The target was an alpha/beta hydrolase from Burkholderiaceae: MSNCSKSAWPPRVVTVPGLHGSEGAHWQSWLERQFARTLRIEQDDWEAPHLARWANAVRDTLARERGPFVLAAHSFGCLAAAHALLRGDLAADVAGVLFVAPASPAKFAFAGSFEARRLSVPSILIGSETDPWMALADARELARHLGSAFVNLGDAGHINTAAGFGPWPRAKYFIDTLVHCAAPQRFREDEEGGRLERRAPSLPQRAPAFAI

The starting design was a 76-residue minibinder: MKAKEVYKAKSYEELRKLIKENGDKIDFDDLINFVLSKKDGRKFFLNLLKILSEFPKYNKAINKALDKYEKEEEKK

This is the structural model for those sequences.
């Protein structure tokens, strides 16, 4: 059955770093060590925040790889990931996105504009009350536009290594949540013991936000 | 209010109303543990996070509950 992400499950975790990349101590680097098959989006110039070029790197990298994917983006990488998903030329099967400490488009001088619209996949957006790159209110507003679940970490700086974010189990739990929410509904095994009866192959499409 | 009763919400709007009207009575530690123990609890959890983002007064409680859950999972 070839249309089923079940044969490629679980999704590959893909990190999308921001300006200057993410060094070995960064939570994204730690996260890559928590999963068997991960991928990092590489940029031609980590010092040049070009929205369209960075989004092209996301698109082109994922086009060369087999999905499905779950993205874990940081800072300017959040803008690149969102832009890649929204502008209509990404063929890759992205099943969910974790946006961590997005940076405000206004902090950068790139050609064109960033425009947030509702994503078609589940997402979580993490903001910080003390993030110098985006005010908390703006992060909350961005989450609303994207349709992301919003999480306020409080006084967490830019949620980077300097702010103390190396090993970060919370990120893994959010990724696990996105993966679980994206799972195909044709047949489901009970995580605690296999009591779930098998559903028909035409499992209900995920209802708008509320198939609770 | 017990987690089991919160988990009975059958729609986003029902859950949102429940949180708006009863959030001060909810034990978020109990809720987080209950929801994340359920087979389909991750979907409910994501919706819960979306709703809680509209009610900043619970932010500290939910972060504390998640910290505690995370620490307990690390012992396993």
């Amino acid at each position: 059955m070839s249309n089923c992400s079940k044969s490629a499950w679980p999704p590959r975790v893909v990190t999308v770093p921001g300006l200057h990349g993410s060094e070995g101590a960064h939570w994204q680097s730690w996260l890559e060590r928590q999963f068997a098959r991960t991928l990092r989006i590489e940029q031609d110039d980590w010092e040049a925040p070009h929205l369209a070029r960075w989004a092209n790197a996301v698109r082109d990298t994922l086009a060369r790889e087999r999905g499905p994917f779950v993205l874990a983006a940081h800072s300017f990488g959040c803008l690149a990931a969102a832009h890649a998903l929204l502008r209509g030329d990404l063929a890759a099967d992205v099943a969910g996105v974790l946006f961590v400490a997005p940076a405000s488009p206004a902090k950068f001088a790139f050609a064109g504009s960033f425009e947030a619209r509702r994503l078609s996949v589940p997402s979580i957006l993490i903001g910080s009350e003390t993030d110098p790159w985006m005010a908390l209110a703006d992060a909350r507003e961005l989450a609303r536009h994207l349709g992301s679940a919003f999480v306020n970490l409080g006084d967490a700086g830019h949620i980077n290594t300097a702010a103390g974010f190396g090993p970060w189990p919370r990120a893994k739990y959010f990724i696990d949540t996105l993966v679980h929410c994206a799972a195909p509904q044709r047949f489901r095994e009970d995580e605690e013991g296999g009591r779930l009866e098998r559903r028909a192959p035409s499992l209900p499409q995920r209802a708008p936000a509320f198939a609770i | 209010m017990k987690a089991k009763e919160v988990y009975k919400a059958k729609s986003y709007e029902e859950l949102r109303k429940l949180i708006k009207e009863n959030g001060d009575k909810i034990d978020f530690d109990d809720l987080i543990n209950f929801v994340l123990s359920k087979k389909d609890g991750r979907k409910f959890f994501l919706n819960l996070l979306k709703i809680l983002s509209e009610f900043p007064k619970y932010n500290k409680a939910i972060n504390k509950a998640l910290d505690k859950y995370e620490k307990e999972e690390e012992k396993k």

The site combined the target's strand residues Ile124 and Ala149 to Asn152 with a helix running from Pro169 to Cys181. The binder met it with its fourth and fifth helices. The fourth supplied much of the hydrophobic packing, while the fifth hydrogen-bonded to the backbone of target Asn152 and formed salt bridges with target Arg170. Throughout, residues numbered above 100 belong to the target and the rest to the binder.

Nothing was measured in a lab: every structure and every outcome came from a prediction model. Each variant was built from, and compared with, the best design so far, called the reference.

## Variant 1: K39F/D67P/E73H

The binder's loop residue Lys39 grazed target His180, while in the fifth helix Asp67 formed a salt bridge with Arg170 and Glu73 rested on Tyr173. Predicted affinity decreased sharply. Phe39 brushed Arg188, His73 had no lasting contact, and Pro67 met Tyr173 and made a backbone hydrogen bond to Arg170. Both salt bridges to Arg170 disappeared. Lost charge pairing and a proline within a helix were plausible causes, though neither was isolated.

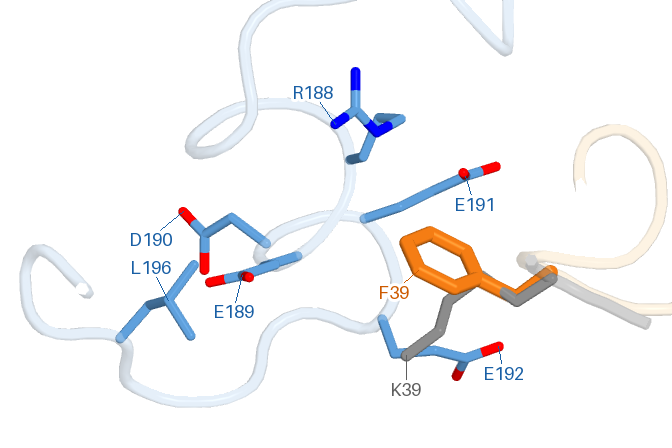
K39F, with the old side chain in gray, the new one in orange, and target residues including Arg188 and Glu191 in blue. Here and below, any dashes link polar atoms that lie close in one sampled model; the discussion ignores those that don't recur across predictions.

## Variant 2: L66Q

Leu66, in the binder's fifth helix, lay against target Arg170. This single replacement made a far poorer predicted binder. The model could not place it with confidence, so no new contacts could be read. A polar amide probably suited the hydrocarbon stem of the arginine less well than leucine did.

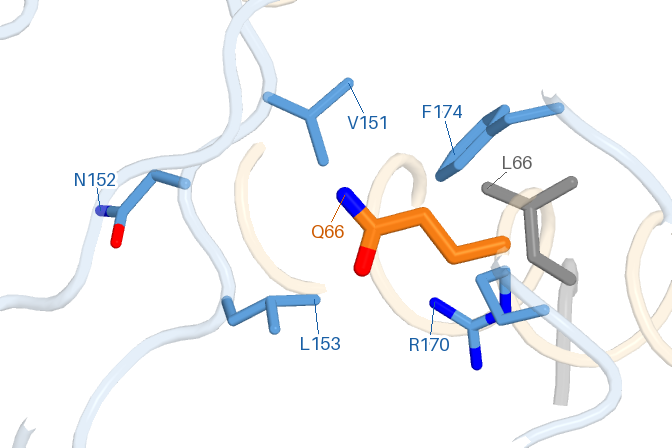
L66Q laid onto the reference pose, near target Leu153, Arg170 and Phe174.

## Variant 3: K10E/R42H

Lys10, in a binder loop, only skimmed target Phe210. Arg42, in the fourth helix, lay against Thr177 and His180 and hydrogen-bonded to Thr177 and the Tyr173 backbone. The variant outperformed the start in silico and became the reference. In a shifted pose, His42 kept both packing partners and hydrogen-bonded to His180, while Glu10 stayed peripheral. A compact ring may have fitted this helix face better than arginine, although the two replacements were not separated.

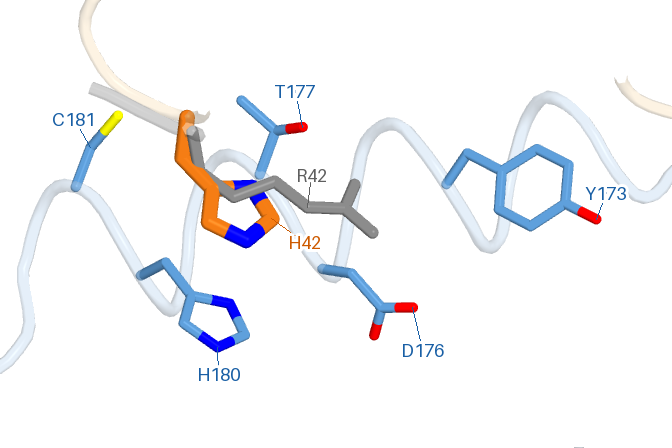
R42H beside target Tyr173, Thr177 and His180.

## Variant 4: K39N/Y69E/E74I

Binder Lys39 now grazed target Glu191. In the fifth helix, Tyr69 leaned on Tyr173, and Glu74 touched Pro169 and hydrogen-bonded to Tyr173. Predicted affinity was essentially unchanged, and the reference stayed. Asn39 and Glu69 had no stable partners, while Ile74 remained on Pro169. Binder Leu36, His42 and Phe45 gained contact with Tyr173, perhaps offsetting the losses.

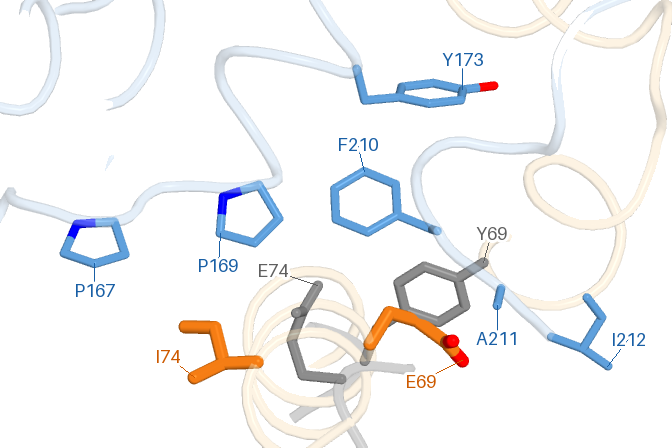
E74I and Y69E, with target Pro167, Pro169 and Tyr173.

## Variant 5: F45V/L66R

Phe45, in the binder's fourth helix, sat against target Phe174 and Thr177, and Leu66 against Arg170. By the model, the variant was much less likely to bind. No reliable pose emerged. Valine would have offered less hydrophobic bulk, and arginine would have put a positive charge beside Arg170, so either could have contributed.

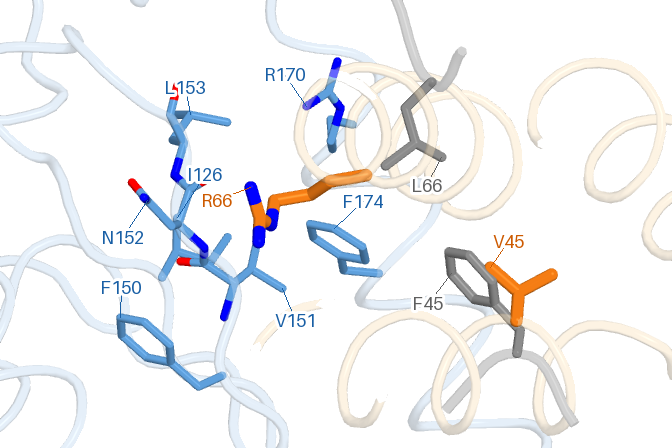
L66R and F45V laid onto the reference pose, near target Val151, Arg170 and Phe174.

## Variant 6: N59S/E72K/E74A

Along the binder's fifth helix, Asn59 hydrogen-bonded to the target's Asn152 backbone, Glu72 had no regular partner, and Glu74 met Pro169 and Tyr173. The variant performed on a par with the reference in silico and was not kept. Ser59 scarcely reached Asn152, and Lys72 and Ala74 made no lasting contact. The bonds from positions 59 and 74 therefore seemed dispensable.

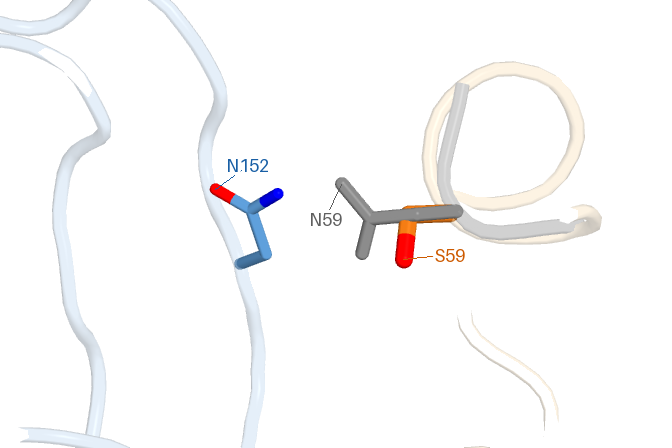
N59S beside target Asn152, with the old binder laid onto the new pose.

## Variant 7: L66D/E73M

Binder Leu66 rested on target Arg170, and Glu73 on Tyr173. Replacing both gave a poorer predicted binder. Asp66 did form a salt bridge with Arg170, but Asp67 lost its own, Ser53 and Asn63 lost hydrogen bonds, and Met73 left Tyr173. The new charge pair seemed to displace an existing one, with no net benefit.

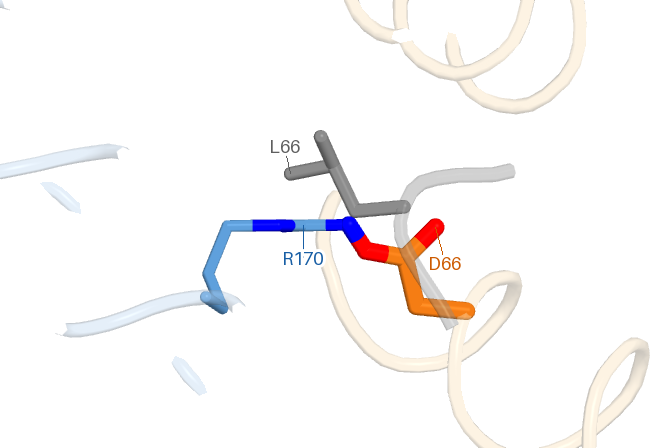
L66D next to target Arg170.

## Variant 8: A9L/L66A/E74V

Ala9, in a binder loop, brushed target Phe210, Leu66 lay on Arg170, and Glu74 met Pro169 and Tyr173. This combination underperformed in silico by a wide margin. Leu9 had no stable contact, although Ala66 still reached Arg170 and Val74 still reached Pro169. Since other replacements at 74 had been tolerated, the smaller side chain at 66 was the likeliest cause.

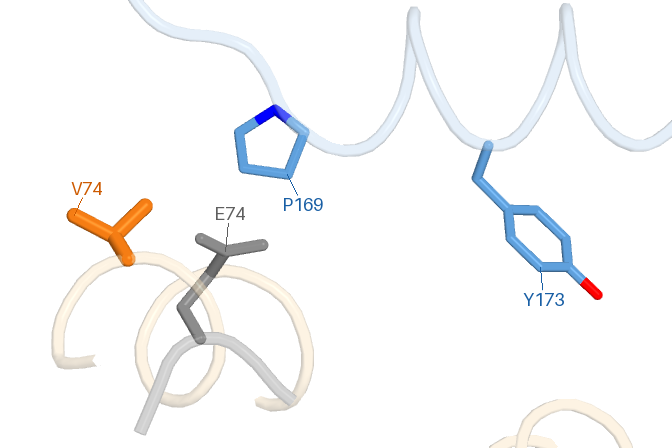
E74V with target Pro169 and Tyr173.

## Variant 9: K39R

Binder Lys39 made only glancing contact with target Glu191. With arginine there, the design was about as likely to bind, by the model, and the reference was retained. Arg39 grazed His180 instead. Keeping the charge at a loosely engaged loop position apparently mattered little.

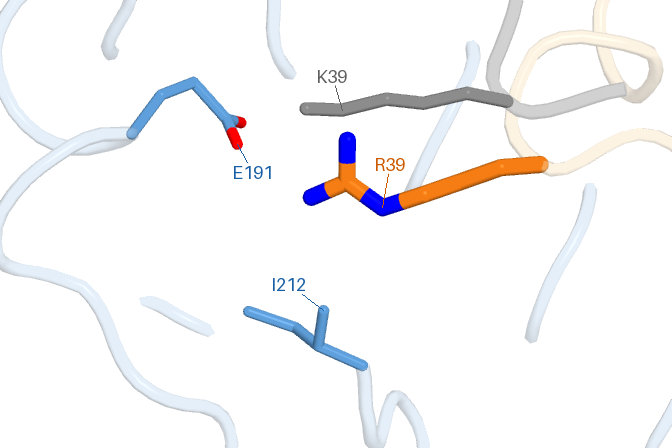
K39R with target Glu191 and Ile212.

## Variant 10: L46F

Leu46, in the binder's fourth helix, nestled against target Ile124, Ala149, Cys181 and Ile212. Predicted affinity increased, and this variant became the reference. Phe46 kept the first three partners and added Pro122, Ser123 and Thr177. The larger ring probably filled the mostly nonpolar space between the target's strands and helix more completely, and as the only replacement it could be credited with the gain.

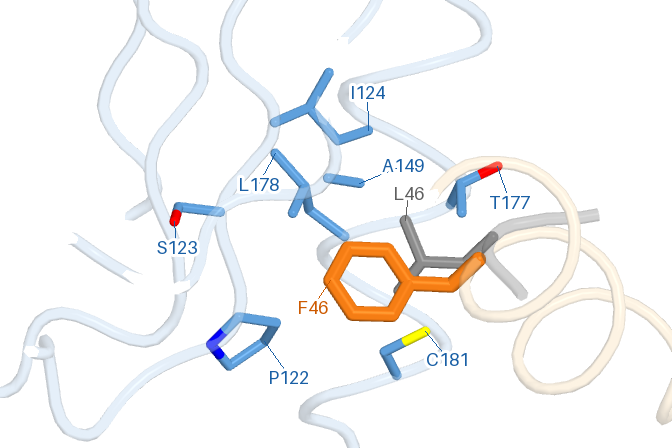
L46F among target Pro122, Ile124, Ala149, Thr177 and Cys181.

## Variant 11: K43E

Lys43, also in the fourth helix, lightly touched target Cys181. Reversing its charge made the design less likely to bind, by the model. Glu43 settled against Gln185, the pose moved, and binder Asn63 lost a hydrogen bond to Arg170. The target's acidic stretch around Glu191 may have disfavored another negative charge, though the contacts did not establish this.

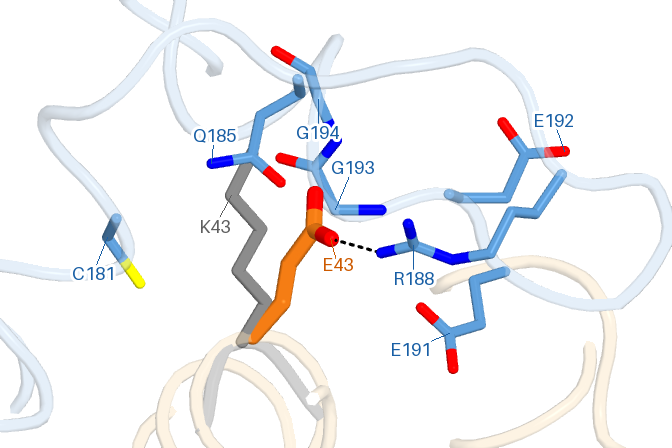
K43E near target Cys181, Gln185 and Glu191, with the old binder laid onto the new pose.

## Variant 12: E54D/F55Y/Y69F

Binder Glu54 ended the fourth helix, Phe55 lay in the following loop, and Tyr69 sat in the fifth helix. None consistently touched the target in the reference. The result was a better predicted binder, and all three replacements were carried forward. Asp54 and Tyr55 stayed unengaged, but Phe69 met target Tyr173, as did binder Leu36, His42 and Phe45 in the shifted pose. This largely aromatic cluster could explain the gain, although Y69F was never tested alone.

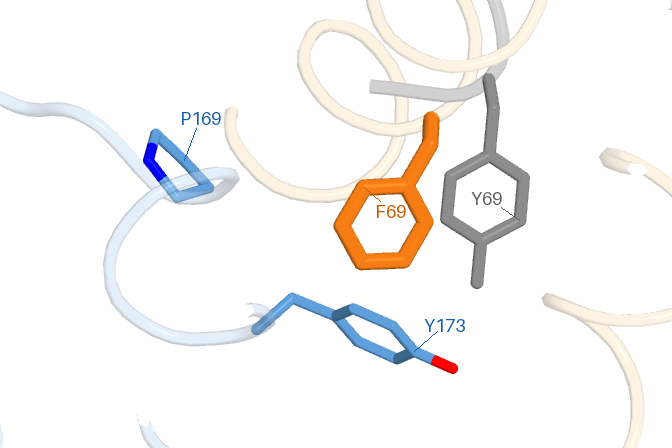
Y69F near target Pro169 and Tyr173, with the old binder laid onto the new pose.

## Variant 13: K43L

In the new reference, binder Lys43 lay along target His180 and Cys181. Leucine left predicted affinity about where it was and was not adopted. Leu43 contacted Phe210 instead, which suggested that a positive charge was not essential here.

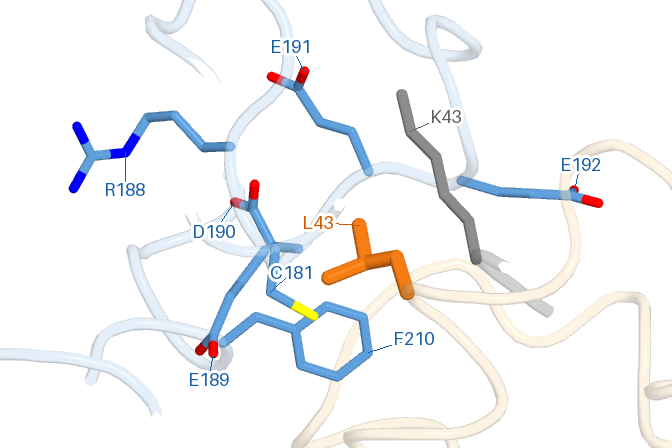
K43L with target Cys181, Arg188 and Phe210.

## Variant 14: N47G/S53M

In the binder's fourth helix, Asn47 had no regular partner, whereas Ser53 hydrogen-bonded to the target's Phe150 backbone and, through its own backbone, to Arg140. A large decrease in predicted affinity followed. Gly47 skimmed Phe187, Met53 reached Ile124, Ala149, Val151 and Phe174, and binder Leu36, His42 and Phe45 all left Tyr173. Methionine may have drawn the binder out of position, or glycine may have weakened the helix.

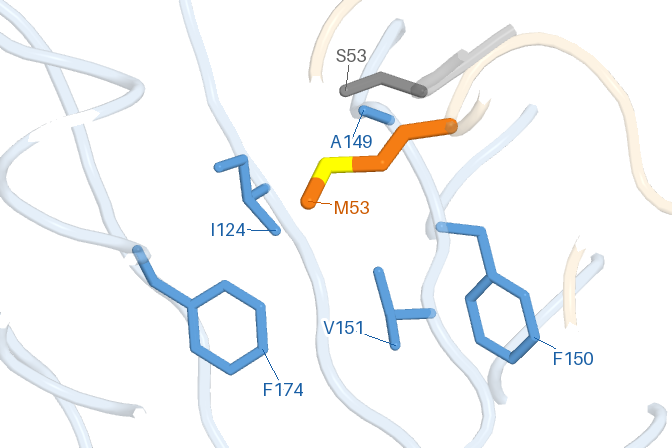
S53M near target Ile124, Phe150 and Phe174, with the old binder laid onto the new pose.

## Variant 15: V35S/E74Q

Val35, in the binder's third helix, just reached target Tyr173, and Glu74 rested on Pro169. In silico, the variant roughly matched the reference, which stayed in place. Ser35 and Gln74 made the same contacts as their predecessors, which probably explained the tolerance, although binder Glu70 lost its hydrogen bond to the Arg170 backbone.

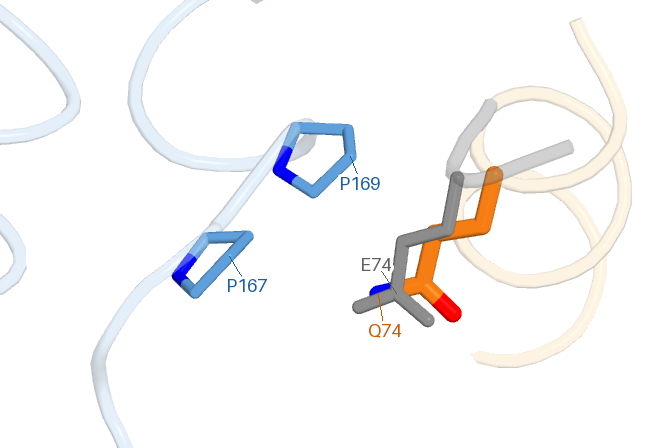
E74Q beside target Pro167 and Pro169.

## Variant 16: Y12F/H42R

Tyr12, in the binder's second helix, had no lasting target contact. His42 lay against Tyr173, Asp176, Thr177 and His180 and hydrogen-bonded to Thr177. The pair of replacements underperformed in silico. Phe12 found Ile212, while Arg42 kept only its packing with Thr177 and His180, and binder Leu36 and Phe45 lost Tyr173. Together with variant 3, this pointed to a preference for histidine, though both comparisons included a second replacement.

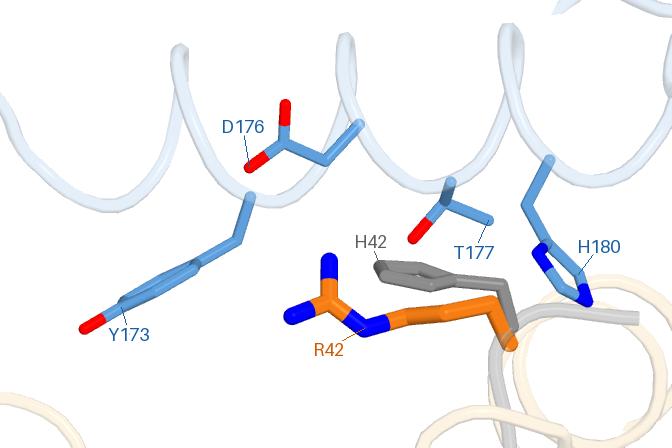
H42R with target Tyr173, Asp176, Thr177 and His180.

## Variant 17: H42L/E70M

Binder His42 spanned the target helix from Tyr173 to His180. Glu70, in the fifth helix, touched Pro169, hydrogen-bonded to Trp168 and the Arg170 backbone, and formed a salt bridge with Arg170. With both made nonpolar, the model rated binding less likely. Leu42 still lay on Asp176, Thr177 and His180, and Met70 met Pro169, Arg170 and Tyr173. Packing alone apparently could not substitute for the polar bonds, but each position's share was unresolved.

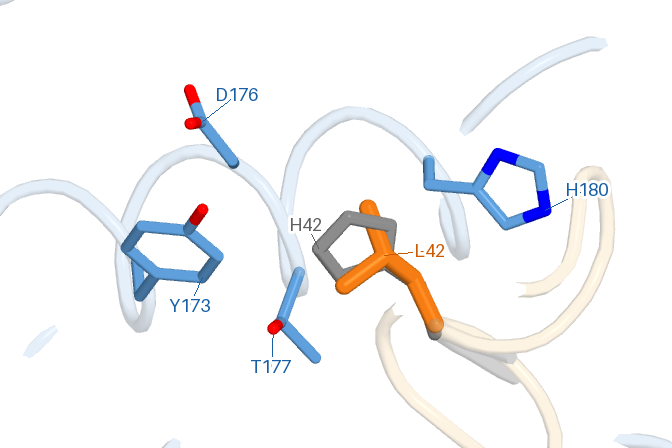
H42L beside target Tyr173, Asp176, Thr177 and His180.

## Variant 18: K43Y

Binder Lys43, lying against target His180 and Cys181, was replaced by tyrosine. Predicted affinity decreased. Tyr43 touched Cys181, Pro201 and Pro204, but in the altered pose Ser53 lost its bond to Phe150, and Glu70 lost Trp168 and Pro169. Given that leucine had been tolerated, the ring's bulk was a likelier cause than the missing charge.

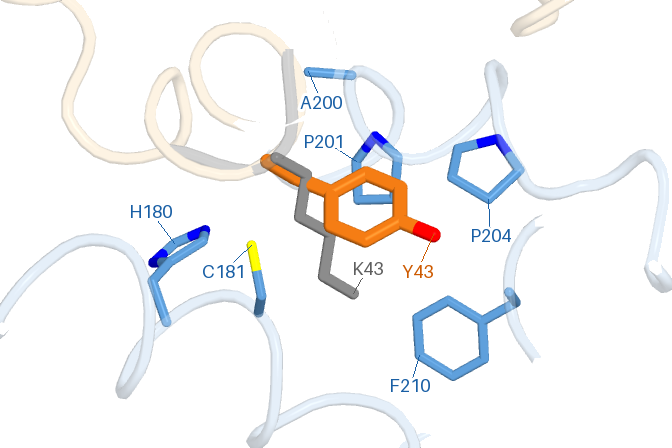
K43Y near target Cys181, Pro201 and Pro204, with the old binder laid onto the new pose.

## The final design

Variant 12 was the best overall and a far better predicted binder than the start, with a confidently modelled interface. It carried K10E/R42H/L46F/E54D/F55Y/Y69F.

Its sequence was: MKAKEVYKAESYEELRKLIKENGDKIDFDDLINFVLSKKDGHKFFFNLLKILSDYPKYNKAINKALDKFEKEEEKK

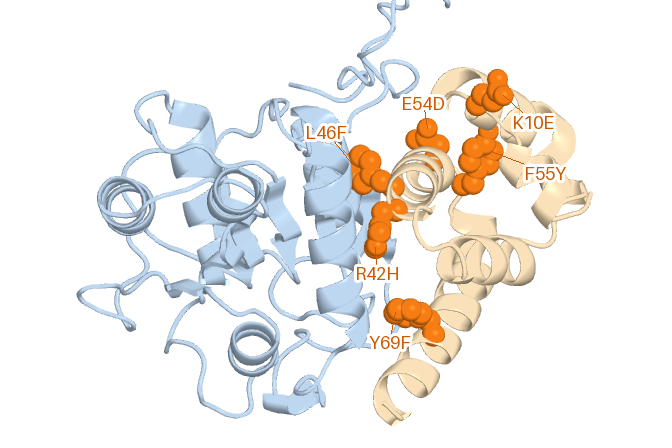
The whole final complex, with the target in pale blue, the binder in pale orange, and side chains that differ from the start as orange spheres.

## What the predictions favored

The predictions favored a hydrophobic center on the binder's fourth and fifth helices. The clearest evidence, from single replacements, supported phenylalanine at 46, between target Ile124 and Cys181, and leucine at 66, against Arg170 and Phe174. Combined replacements supported His42, Phe45 and Phe69 around target Tyr173, with histidine offering both a ring and a hydrogen bond.

Around that center, the model favored keeping the polar anchors: a small Ser53 and Asn63 bonding to the target's strand backbone, and acidic Asp67 and Glu70 pairing with Arg170. None of these was tested alone. Binder positions 35, 39, 59, 72 and 74 accepted replacements without predicted benefit, and position 43 accepted lysine or leucine.

The predictions argued against polar, charged or small residues at 66 and against glutamate or tyrosine at 43. Less directly, they disfavored bulk at 53 and proline or glycine within the interface helices. Extra contacts toward the target's C-terminal tail did not reliably raise predicted affinity.